Biochemist: The target is adenosylcobinamide kinase from Bacillaceae, and the binder is a 73-residue minibinder.
Target sequence: MQLVIGGAFSGKRKIVRKMGKSSWLSAYNRDPLSKWDSIWEKDSLLVLEGWETWVAHEIEKNEKLANIRLSIREFLQQMKREEKRRDSEIILIVLEVGRGIVPIEKRDRLLRDLLGWIAQDAVEIADEVHYVWNGLHQKLK
Starting binder sequence: GNEELVKKYLKVLEYIKKNAEDPEDRYQAEELVEKVKKILKEEGDYEKAMKAIDQKLADYDQKAFYEYMKKAQ

Predicted structure:
Amino acid sequence: MQLVIGGAFSGKRKIVRKMGKSSWLSAYNRDPLSKWDSIWEKDSLLVLEGWETWVAHEIEKNEKLANIRLSIREFLQQMKREEKRRDSEIILIVLEVGRGIVPIEKRDRLLRDLLGWIAQDAVEIADEVHYVWNGLHQKLK
Amino acid sequence: GNEELVKKYLKVLEYIKKNAEDPEDRYQAEELVEKVKKILKEEGDYEKAMKAIDQKLADYDQKAFYEYMKKAQ
């Protein structure tokens, strides 16, 4: 499992597109995370992008942040098992947030906190971590 | 002033929303456009709108955003 993380506009998608044949599950296409199995084509990488959008939807359901975090951590651990079962790899594209001042809106503060925790958990679970900035990338793990 | 800066940033963000190949770039630009327009519609407060922009700019990759600014001219 690889984590590709960086700020908005950093070029994360371009980096991942160079990794090989890939199946894309994108929250930006309003795809639910549960479609991972049906989207994942034979002999392709599964790419999961738009985590901030999926997480925002969970926050809208008035779920406790700790429960959302735990659910996502369990999902990532399930995905690690699916990589082995399929002999294929999953790529996480995660938006880095929290470099600026504390958001004015409560929803934005909750999203910032939860995305930070999910990024920490993804760093622990992933086999490789790539930081992306200015159209460049560096392997951190 | 803040009114001129806000209008300049909105022009760049509308360009990204419409033209960026990367769906994350389009989504991030759209989110900020809608937030800024809501502030202006509800409060007419260009200072508050500029603060919302500045907050998001801190999380932006500056080189890539600068390239969009050039293209939006």
Every structure and every binding outcome discussed here is computed, not measured. The starting design is the first incumbent. What does Glu21→Ile/Gln62→Gly do, with residue 21 in a loop and residue 62 in helix 4?

Structural biologist: This mutant is strongly disfavored by the calculation, and the incumbent stays. Glu21 only grazes the target's Arg17, and Gln62 has no steady contact with the target. With both edits in place, the prediction no longer settles on a reliable placement for the binder. Losing a negative charge near Arg17 may contribute, but contacts this thin don't explain so large a drop, and the two edits can't be separated.

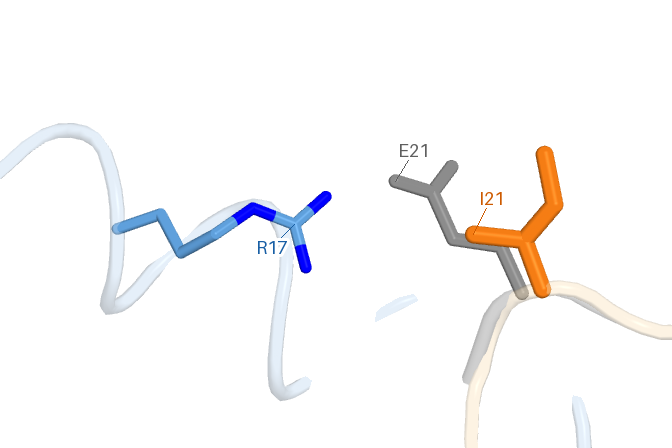
Close-up of Glu21→Ile near the target's Arg17, with the old side chain in gray, the new one in orange and the target's residue in blue. Each close-up shows one of several predicted models, with close polar atoms joined by dashes; a bond that most other predictions lack is treated as absent in the text.

Biochemist: Next is Glu24→Met/Lys63→Gly. Residue 24 is in helix 2 and residue 63 in helix 4.

Structural biologist: Predicted affinity is much lower, so neither edit is kept. In the incumbent, Glu24 forms a salt bridge with the target's Lys12 and lies against its Tyr28, although it also sits near the like-charged Glu52. Lys63 rests on the target's Asn134. The mutant has no dependable predicted pose. Methionine can't pair with Lys12 by charge, which probably hurts, but the loss of the Lys63 side chain could matter too.

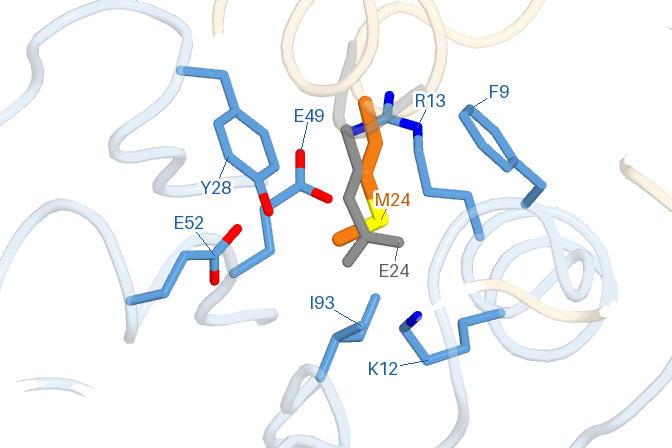
Close-up of Glu24→Met, with the target's Phe9, Lys12, Arg13, Tyr28, Glu49, Glu52 and Ile93 drawn.

Biochemist: Consider Glu24→Leu/Gln28→His, both in helix 2.

Structural biologist: The calculation disfavors it by a plain margin, and the incumbent stands. Leu24 gives up the salt bridge with Lys12 and leans on the target's Arg13 and Tyr28 instead. Gln28 had touched the target's Ala8 and hydrogen-bonded to Glu52. His28 loses that hydrogen bond but touches Ala8, Phe9 and Tyr28. Nearby, the binder's Pro23 loses its contacts with Arg13 and Tyr28, while Asp22 is no longer close to the like-charged Glu49. The added nonpolar and aromatic contact seems not to repay the lost polar partners, though the pair hides each edit's share.

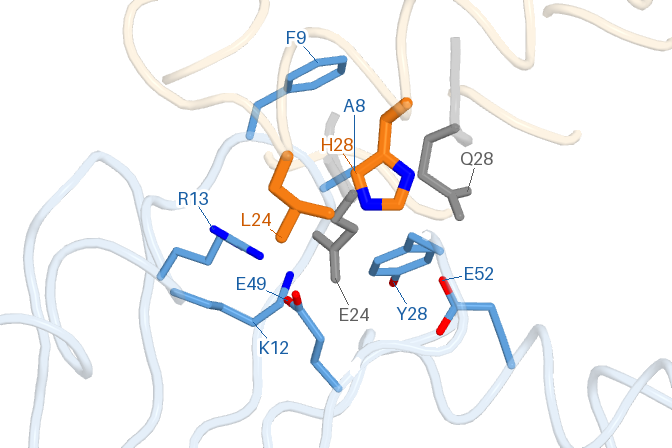
Close-up of Glu24→Leu/Gln28→His, with the target's Ala8, Phe9, Lys12, Arg13, Tyr28, Glu49 and Glu52 drawn.

Biochemist: Now Pro23→Asn/Asp25→Leu, at the start of helix 2.

Structural biologist: Predicted affinity falls sharply, and both edits are dropped. Pro23 had rested against the target's Arg13 and Tyr28; Asn23 trades that for a hydrogen bond to the target's Asn29. Residue 25 touches the target's Phe9 both before and after. There are gains as well: the binder's Asp22 forms a salt bridge with Arg13 and moves away from Glu49, and its Lys51 reaches the target's Ile104. The lost proline contact may matter, but the contacts don't account for so large a penalty.

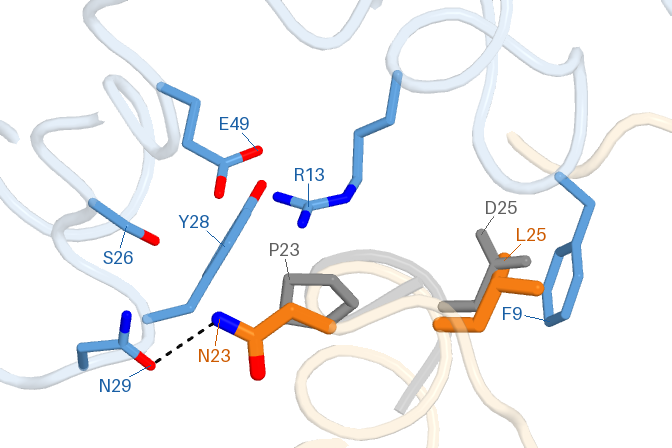
Close-up of Pro23→Asn/Asp25→Leu, with the target's Phe9, Arg13, Ser26, Tyr28, Asn29 and Glu49 drawn.

Biochemist: What about Glu24→Pro/Ala64→Gly, in helices 2 and 4?

Structural biologist: The calculation sees essentially no difference, so the incumbent is retained. Pro24 loses the salt bridge with Lys12 but touches the target's Arg13 and Tyr28. Ala64 sat against Phe9, and Gly64 makes only faint contact there. Pro23 loses its contact with Arg13, and Gln28 its hydrogen bond to Glu52. In exchange, the binder's Asp22 forms a salt bridge with the target's Arg17 and is no longer near Glu49. That new charge pair may offset the one lost at position 24.

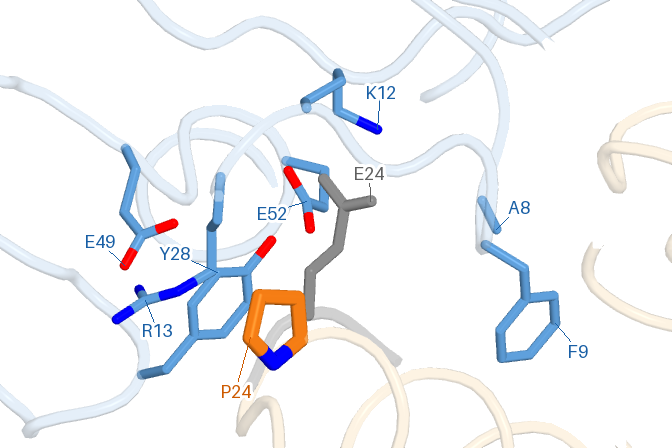
Close-up of Glu24→Pro, with the target's Ala8, Phe9, Lys12, Arg13, Tyr28, Glu49 and Glu52 drawn.

Biochemist: Take a single edit, Tyr60→Trp, in the loop before helix 4.

Structural biologist: This one is neutral by the calculation and isn't carried forward. Both side chains lie against the target's Ala8 and Phe9, so one large aromatic seems able to stand in for another. Elsewhere, Gln28 loses its hydrogen bond to Glu52, Asp59 its backbone-to-backbone hydrogen bond with Ala8, and Phe65 its contact with Phe9. Those losses don't show up as a lower predicted affinity.

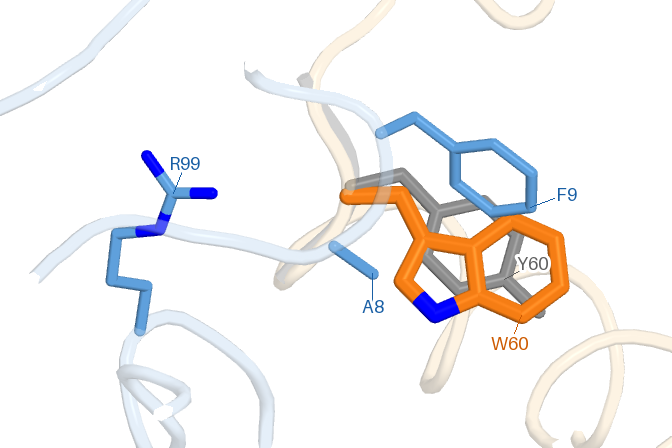
Close-up of Tyr60→Trp, with the target's Ala8, Phe9 and Arg99 drawn.

Biochemist: Back to the loop before helix 2, with Glu21→Tyr alone.

Structural biologist: It is strongly disfavored, and glutamate remains in the incumbent. The prediction loses any trustworthy pose, this time with no second edit to share the blame. Tyrosine is bulkier and lacks the negative charge that glutamate holds near the target's Arg17. Charge may therefore count here, but the original contact is so slight that the size of the loss stays largely unexplained.

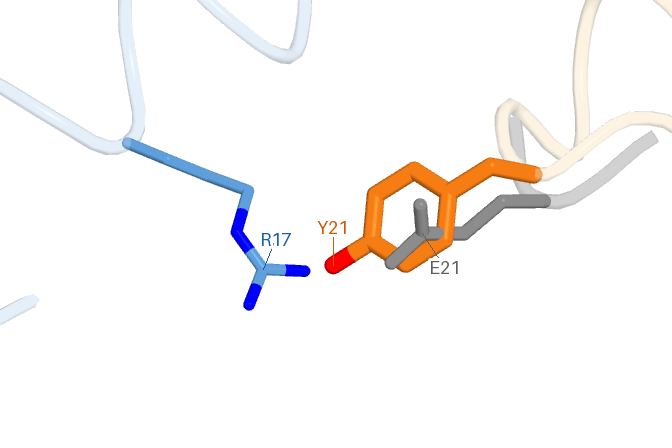
Close-up of Glu21→Tyr, with the mutant laid onto the earlier design's pose and the target's Arg17 drawn.

Biochemist: Consider Glu24→Asp/Asp59→Gly, in helices 2 and 3.

Structural biologist: Predicted affinity is far lower, and the incumbent is unchanged. Asp24 keeps the negative charge on a shorter side chain. Asp59 originally uses its side chain to hydrogen-bond to the backbone of the target's Gly98 and Arg99; it also touches Val97, and its own backbone hydrogen-bonds with that of Ala8. The mutant has no reliable pose. Glycine has no side chain to make the Gly98 and Arg99 bonds, a likely cost, but the shortened acid at position 24 may add to it.

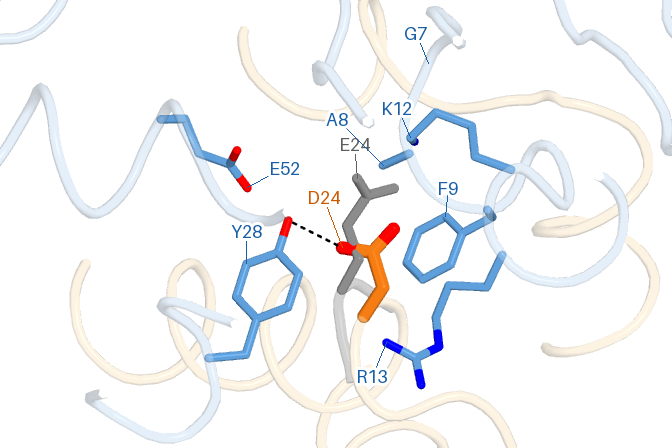
Close-up of Glu24→Asp, with the target's Gly7, Ala8, Phe9, Lys12, Arg13, Tyr28 and Glu52 drawn.

Biochemist: Next is Asp61→Leu, in the same loop as Tyr60.

Structural biologist: The calculation turns firmly against it, so Asp61 stays. That aspartate touches the target's Phe9, Ser10, Trp133 and Asn134, and its side chain hydrogen-bonds to the backbone of Asn134. Its own backbone also hydrogen-bonds with that of Ala8. With Leu61, no convincing pose remains. Leucine's nonpolar side chain can't replace the hydrogen bond to Asn134, which is a probable reason for the loss.

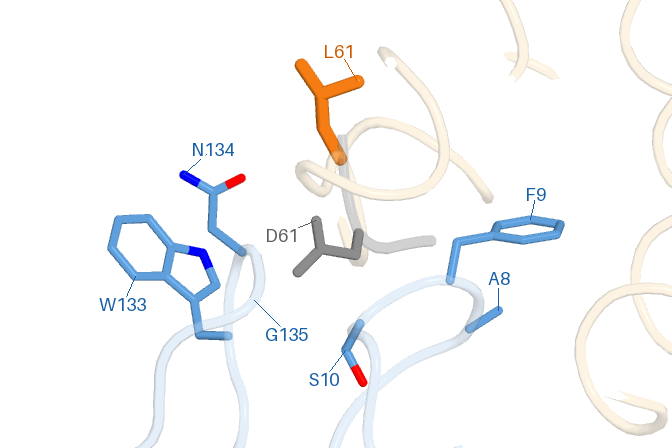
Close-up of Asp61→Leu, with the target's Ala8, Phe9, Ser10, Trp133, Asn134 and Gly135 drawn.

Biochemist: And Glu24→Ile, on its own?

Structural biologist: Predicted affinity drops by a wide margin, and the edit is discarded. The incumbent's Glu24 has its salt bridge with Lys12 and its contact with Tyr28, whereas the mutant has no pose worth interpreting. Since nothing else changes, the penalty belongs to this substitution. An uncharged side chain facing Lys12 is a reasonable explanation, although Glu24→Pro/Ala64→Gly lost the same salt bridge without a penalty.

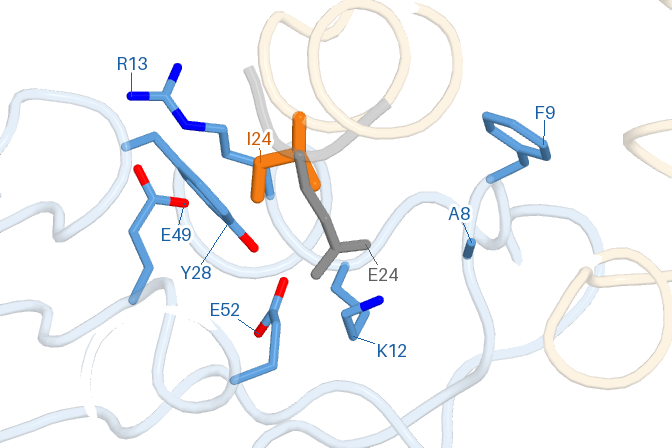
Close-up of Glu24→Ile, with the target's Ala8, Phe9, Lys12, Arg13, Tyr28, Glu49 and Glu52 drawn.

Biochemist: Now Ala64→Leu, in helix 4.

Structural biologist: It comes out level with the incumbent, which keeps its alanine. Leu64 is larger and touches the target's Ser10 and Asn134 as well as Phe9. Gln28 also gains contact with Phe9 but loses its hydrogen bond to Glu52. The extra nonpolar contact may be offset by that lost polar one.

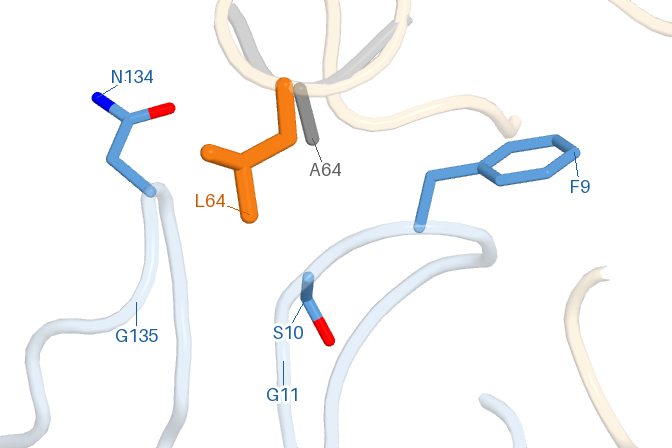
Close-up of Ala64→Leu, with the target's Phe9, Ser10, Gly11, Asn134 and Gly135 drawn.

Biochemist: What happens with Asp25→Gln/Asp59→Thr, in helices 2 and 3?

Structural biologist: The mutant is plainly disfavored, and both aspartates stay. Gln25 still touches Phe9. Thr59, however, merely brushes the target's Gly7, Ala8 and Gly98, losing the contact with Val97 and the hydrogen bonds to Gly98 and Arg99. Gln55 also loses the target's Pro103, and Phe65 loses Phe9, while Asp22 is no longer near Glu49. Replacing the charged Asp59 probably weakens this region, but the double edit doesn't prove it.

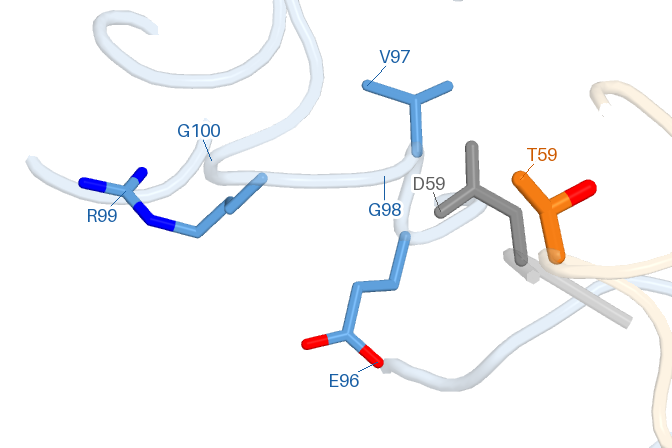
Close-up of Asp59→Thr, with the target's Glu96, Val97, Gly98, Arg99 and Gly100 drawn.

Biochemist: Try Glu24→Leu without the change at position 28.

Structural biologist: Predicted affinity is much lower, and the incumbent holds. No reliable pose survives. Leucine has no charge to offer Lys12, which again may be part of the problem. Alongside His28, the same leucine kept a readable pose and a smaller penalty, so histidine may soften the effect. The contacts don't show how.

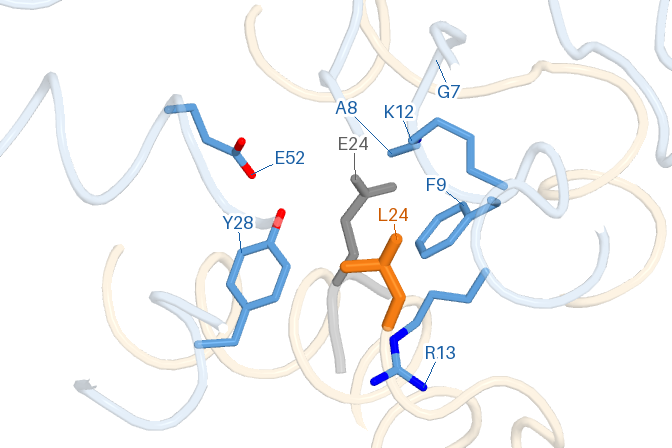
Close-up of Glu24→Leu, with the target's Gly7, Ala8, Phe9, Lys12, Arg13, Tyr28 and Glu52 drawn.

Biochemist: Ile16→Ala is next, in helix 1.

Structural biologist: This mutant is favored by the calculation and becomes the new incumbent, carrying Ala16 forward. Both side chains touch the target's Phe9. With alanine, the binder's Glu24 and Gln28 gain contact with the target's Leu95, and the Asp25 side chain hydrogen-bonds to the backbone of Phe9. Asp22 is no longer near the like-charged Glu49, though Asp61 loses contact with Asn134. The smaller residue may let the neighboring helix settle better.

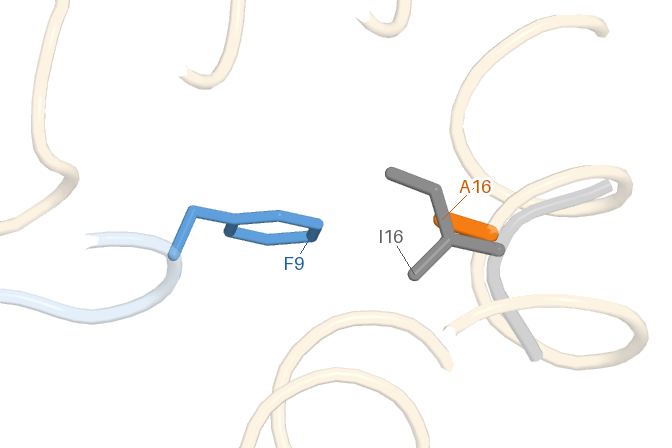
Close-up of Ile16→Ala, with the target's Phe9 drawn.

Biochemist: On that background, what does Lys38→Arg/Ala64→Gly do, in helices 2 and 4?

Structural biologist: Predicted affinity is higher again, so both edits join Ile16→Ala in the new incumbent. Lys38 had no steady target contact; Arg38 forms a salt bridge with the target's Glu105. Gly64 touches Phe9 only faintly, while Asp61 gains contact with Phe9. Gln28 loses its hydrogen bond to Glu52, and Asp59 its backbone bond with Ala8. The new charge pair is a plausible source of the gain, but the edits weren't tested apart.

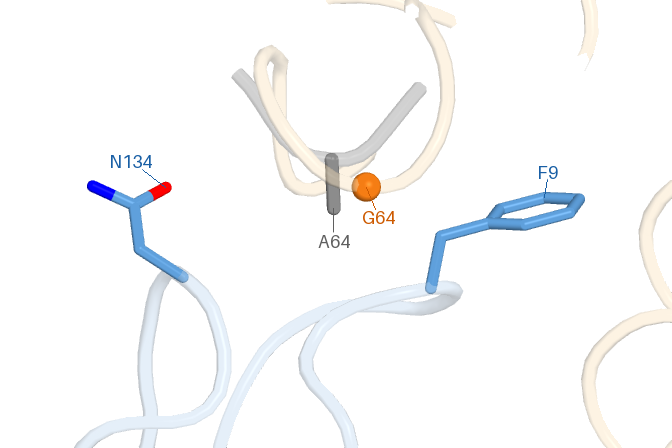
Close-up of Ala64→Gly, with the target's Phe9 and Asn134 drawn.

Biochemist: Next, Glu24→Thr/Gln55→Met, in helices 2 and 3.

Structural biologist: It is heavily disfavored, and the incumbent remains. Thr24 still touches Tyr28 and Leu95 and gains a hydrogen bond to Tyr28, but the salt bridge with Lys12 is gone. Gln55 had touched the target's Ile101 and Pro103; Met55 keeps Pro103 and swaps Ile101 for Ile104. Asp22 again lies near Glu49. Losing the charge pair with Lys12 may outweigh the new hydrogen bond, with Met55's share unknown.

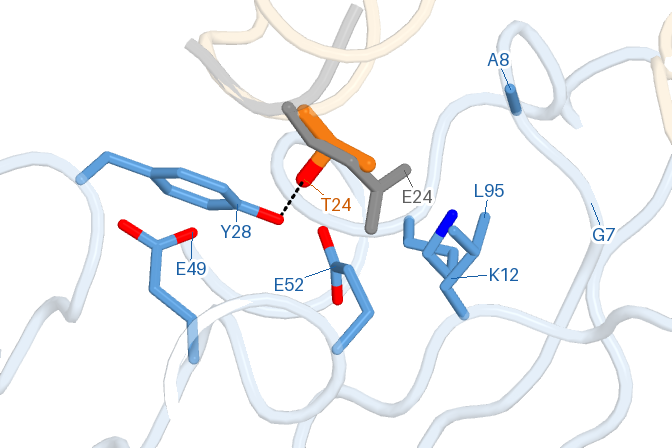
Close-up of Glu24→Thr, with the target's Gly7, Ala8, Lys12, Tyr28, Glu49, Glu52 and Leu95 drawn.

Biochemist: And Glu24→Arg/Asp59→Asn, in the same two helices?

Structural biologist: Predicted affinity is far lower, and neither edit is retained. The incumbent pairs Glu24 with Lys12, and the Asp59 side chain with the backbone of Gly98 and Arg99. The mutant has no dependable pose. Arg24 would bring a positive charge toward the positive Lys12, a likely source of repulsion, while Asn59 removes a negative charge. Their effects can't be divided.

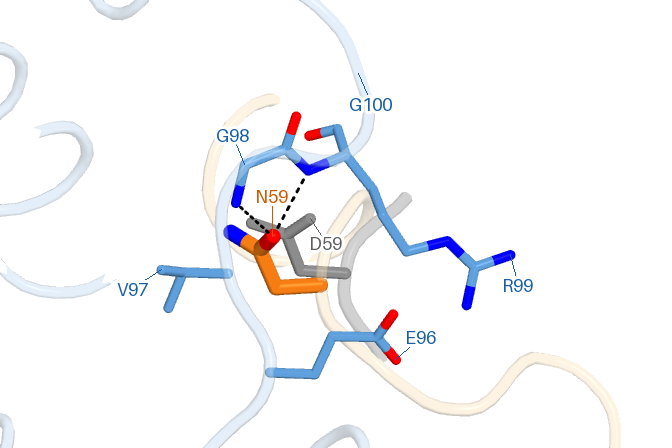
Close-up of Asp59→Asn, with the target's Glu96, Val97, Gly98, Arg99 and Gly100 drawn.

Biochemist: Consider Gln55→Glu, in helix 3.

Structural biologist: The calculation rates it about equal, so glutamine stays. Glu55 keeps contact with Ile101 and Pro103, and its side chain gains a hydrogen bond to the backbone of Ile104. It also places a negative charge near the target's Asp108. That repulsion may cancel the gain.

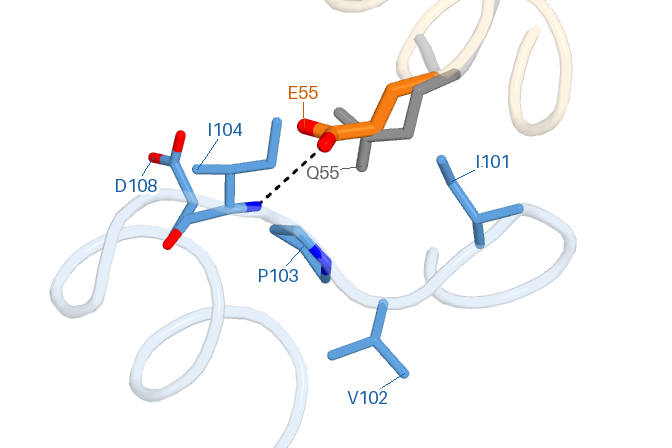
Close-up of Gln55→Glu, with the target's Ile101, Val102, Pro103, Ile104 and Asp108 drawn.

Biochemist: Which design finishes best?

Structural biologist: The best is the incumbent carrying Ile16→Ala/Lys38→Arg/Ala64→Gly. Its predicted affinity is far higher than the starting design's, and its predicted interface is a confident one.
Final binder sequence: GNEELVKKYLKVLEYAKKNAEDPEDRYQAEELVEKVKRILKEEGDYEKAMKAIDQKLADYDQKGFYEYMKKAQ

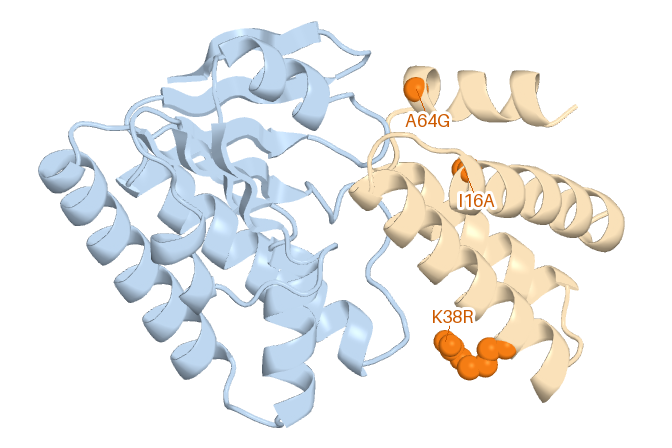
The whole final complex, with the target in pale blue, the binder in pale orange and the side chains that differ from the start as orange spheres.

Biochemist: What, then, does this target want from a binder?

Structural biologist: The predictions favor a negative charge at position 24, facing the target's Lys12. Isoleucine and leucine each fail there alone, and no replacement beats glutamate. Proline, paired with Gly64, is the exception that breaks even, so the salt bridge isn't an absolute requirement.

Asp61 should keep its polar, hydrogen-bonding side chain near Asn134, since leucine alone is strongly disfavored. Aspartate also looks best at position 59, beside Gly98 and Arg99, but glycine, threonine and asparagine were all tried there with a partner edit. Glu21 is worth keeping even though its contact with Arg17 explains little.

Around the target's Phe9, the predictions favor a small residue at position 16 and a large aromatic at position 60, where tyrosine and tryptophan score alike. Position 64 tolerates leucine, and glycine there appears in the best design. Arginine at position 38 can reach Glu105, though its benefit was never separated from that of Gly64. At position 55, glutamine and glutamate are equivalent, while methionine remains unresolved. Pro23 and Asp25 are safest left alone, because their replacements lost only in pairs.

What to avoid is an uncharged or positive side chain facing Lys12, a nonpolar one in place of Asp61, and the assumption that more contact means tighter predicted binding. Leu64 gained contacts and no affinity, whereas Ala16 is smaller and better.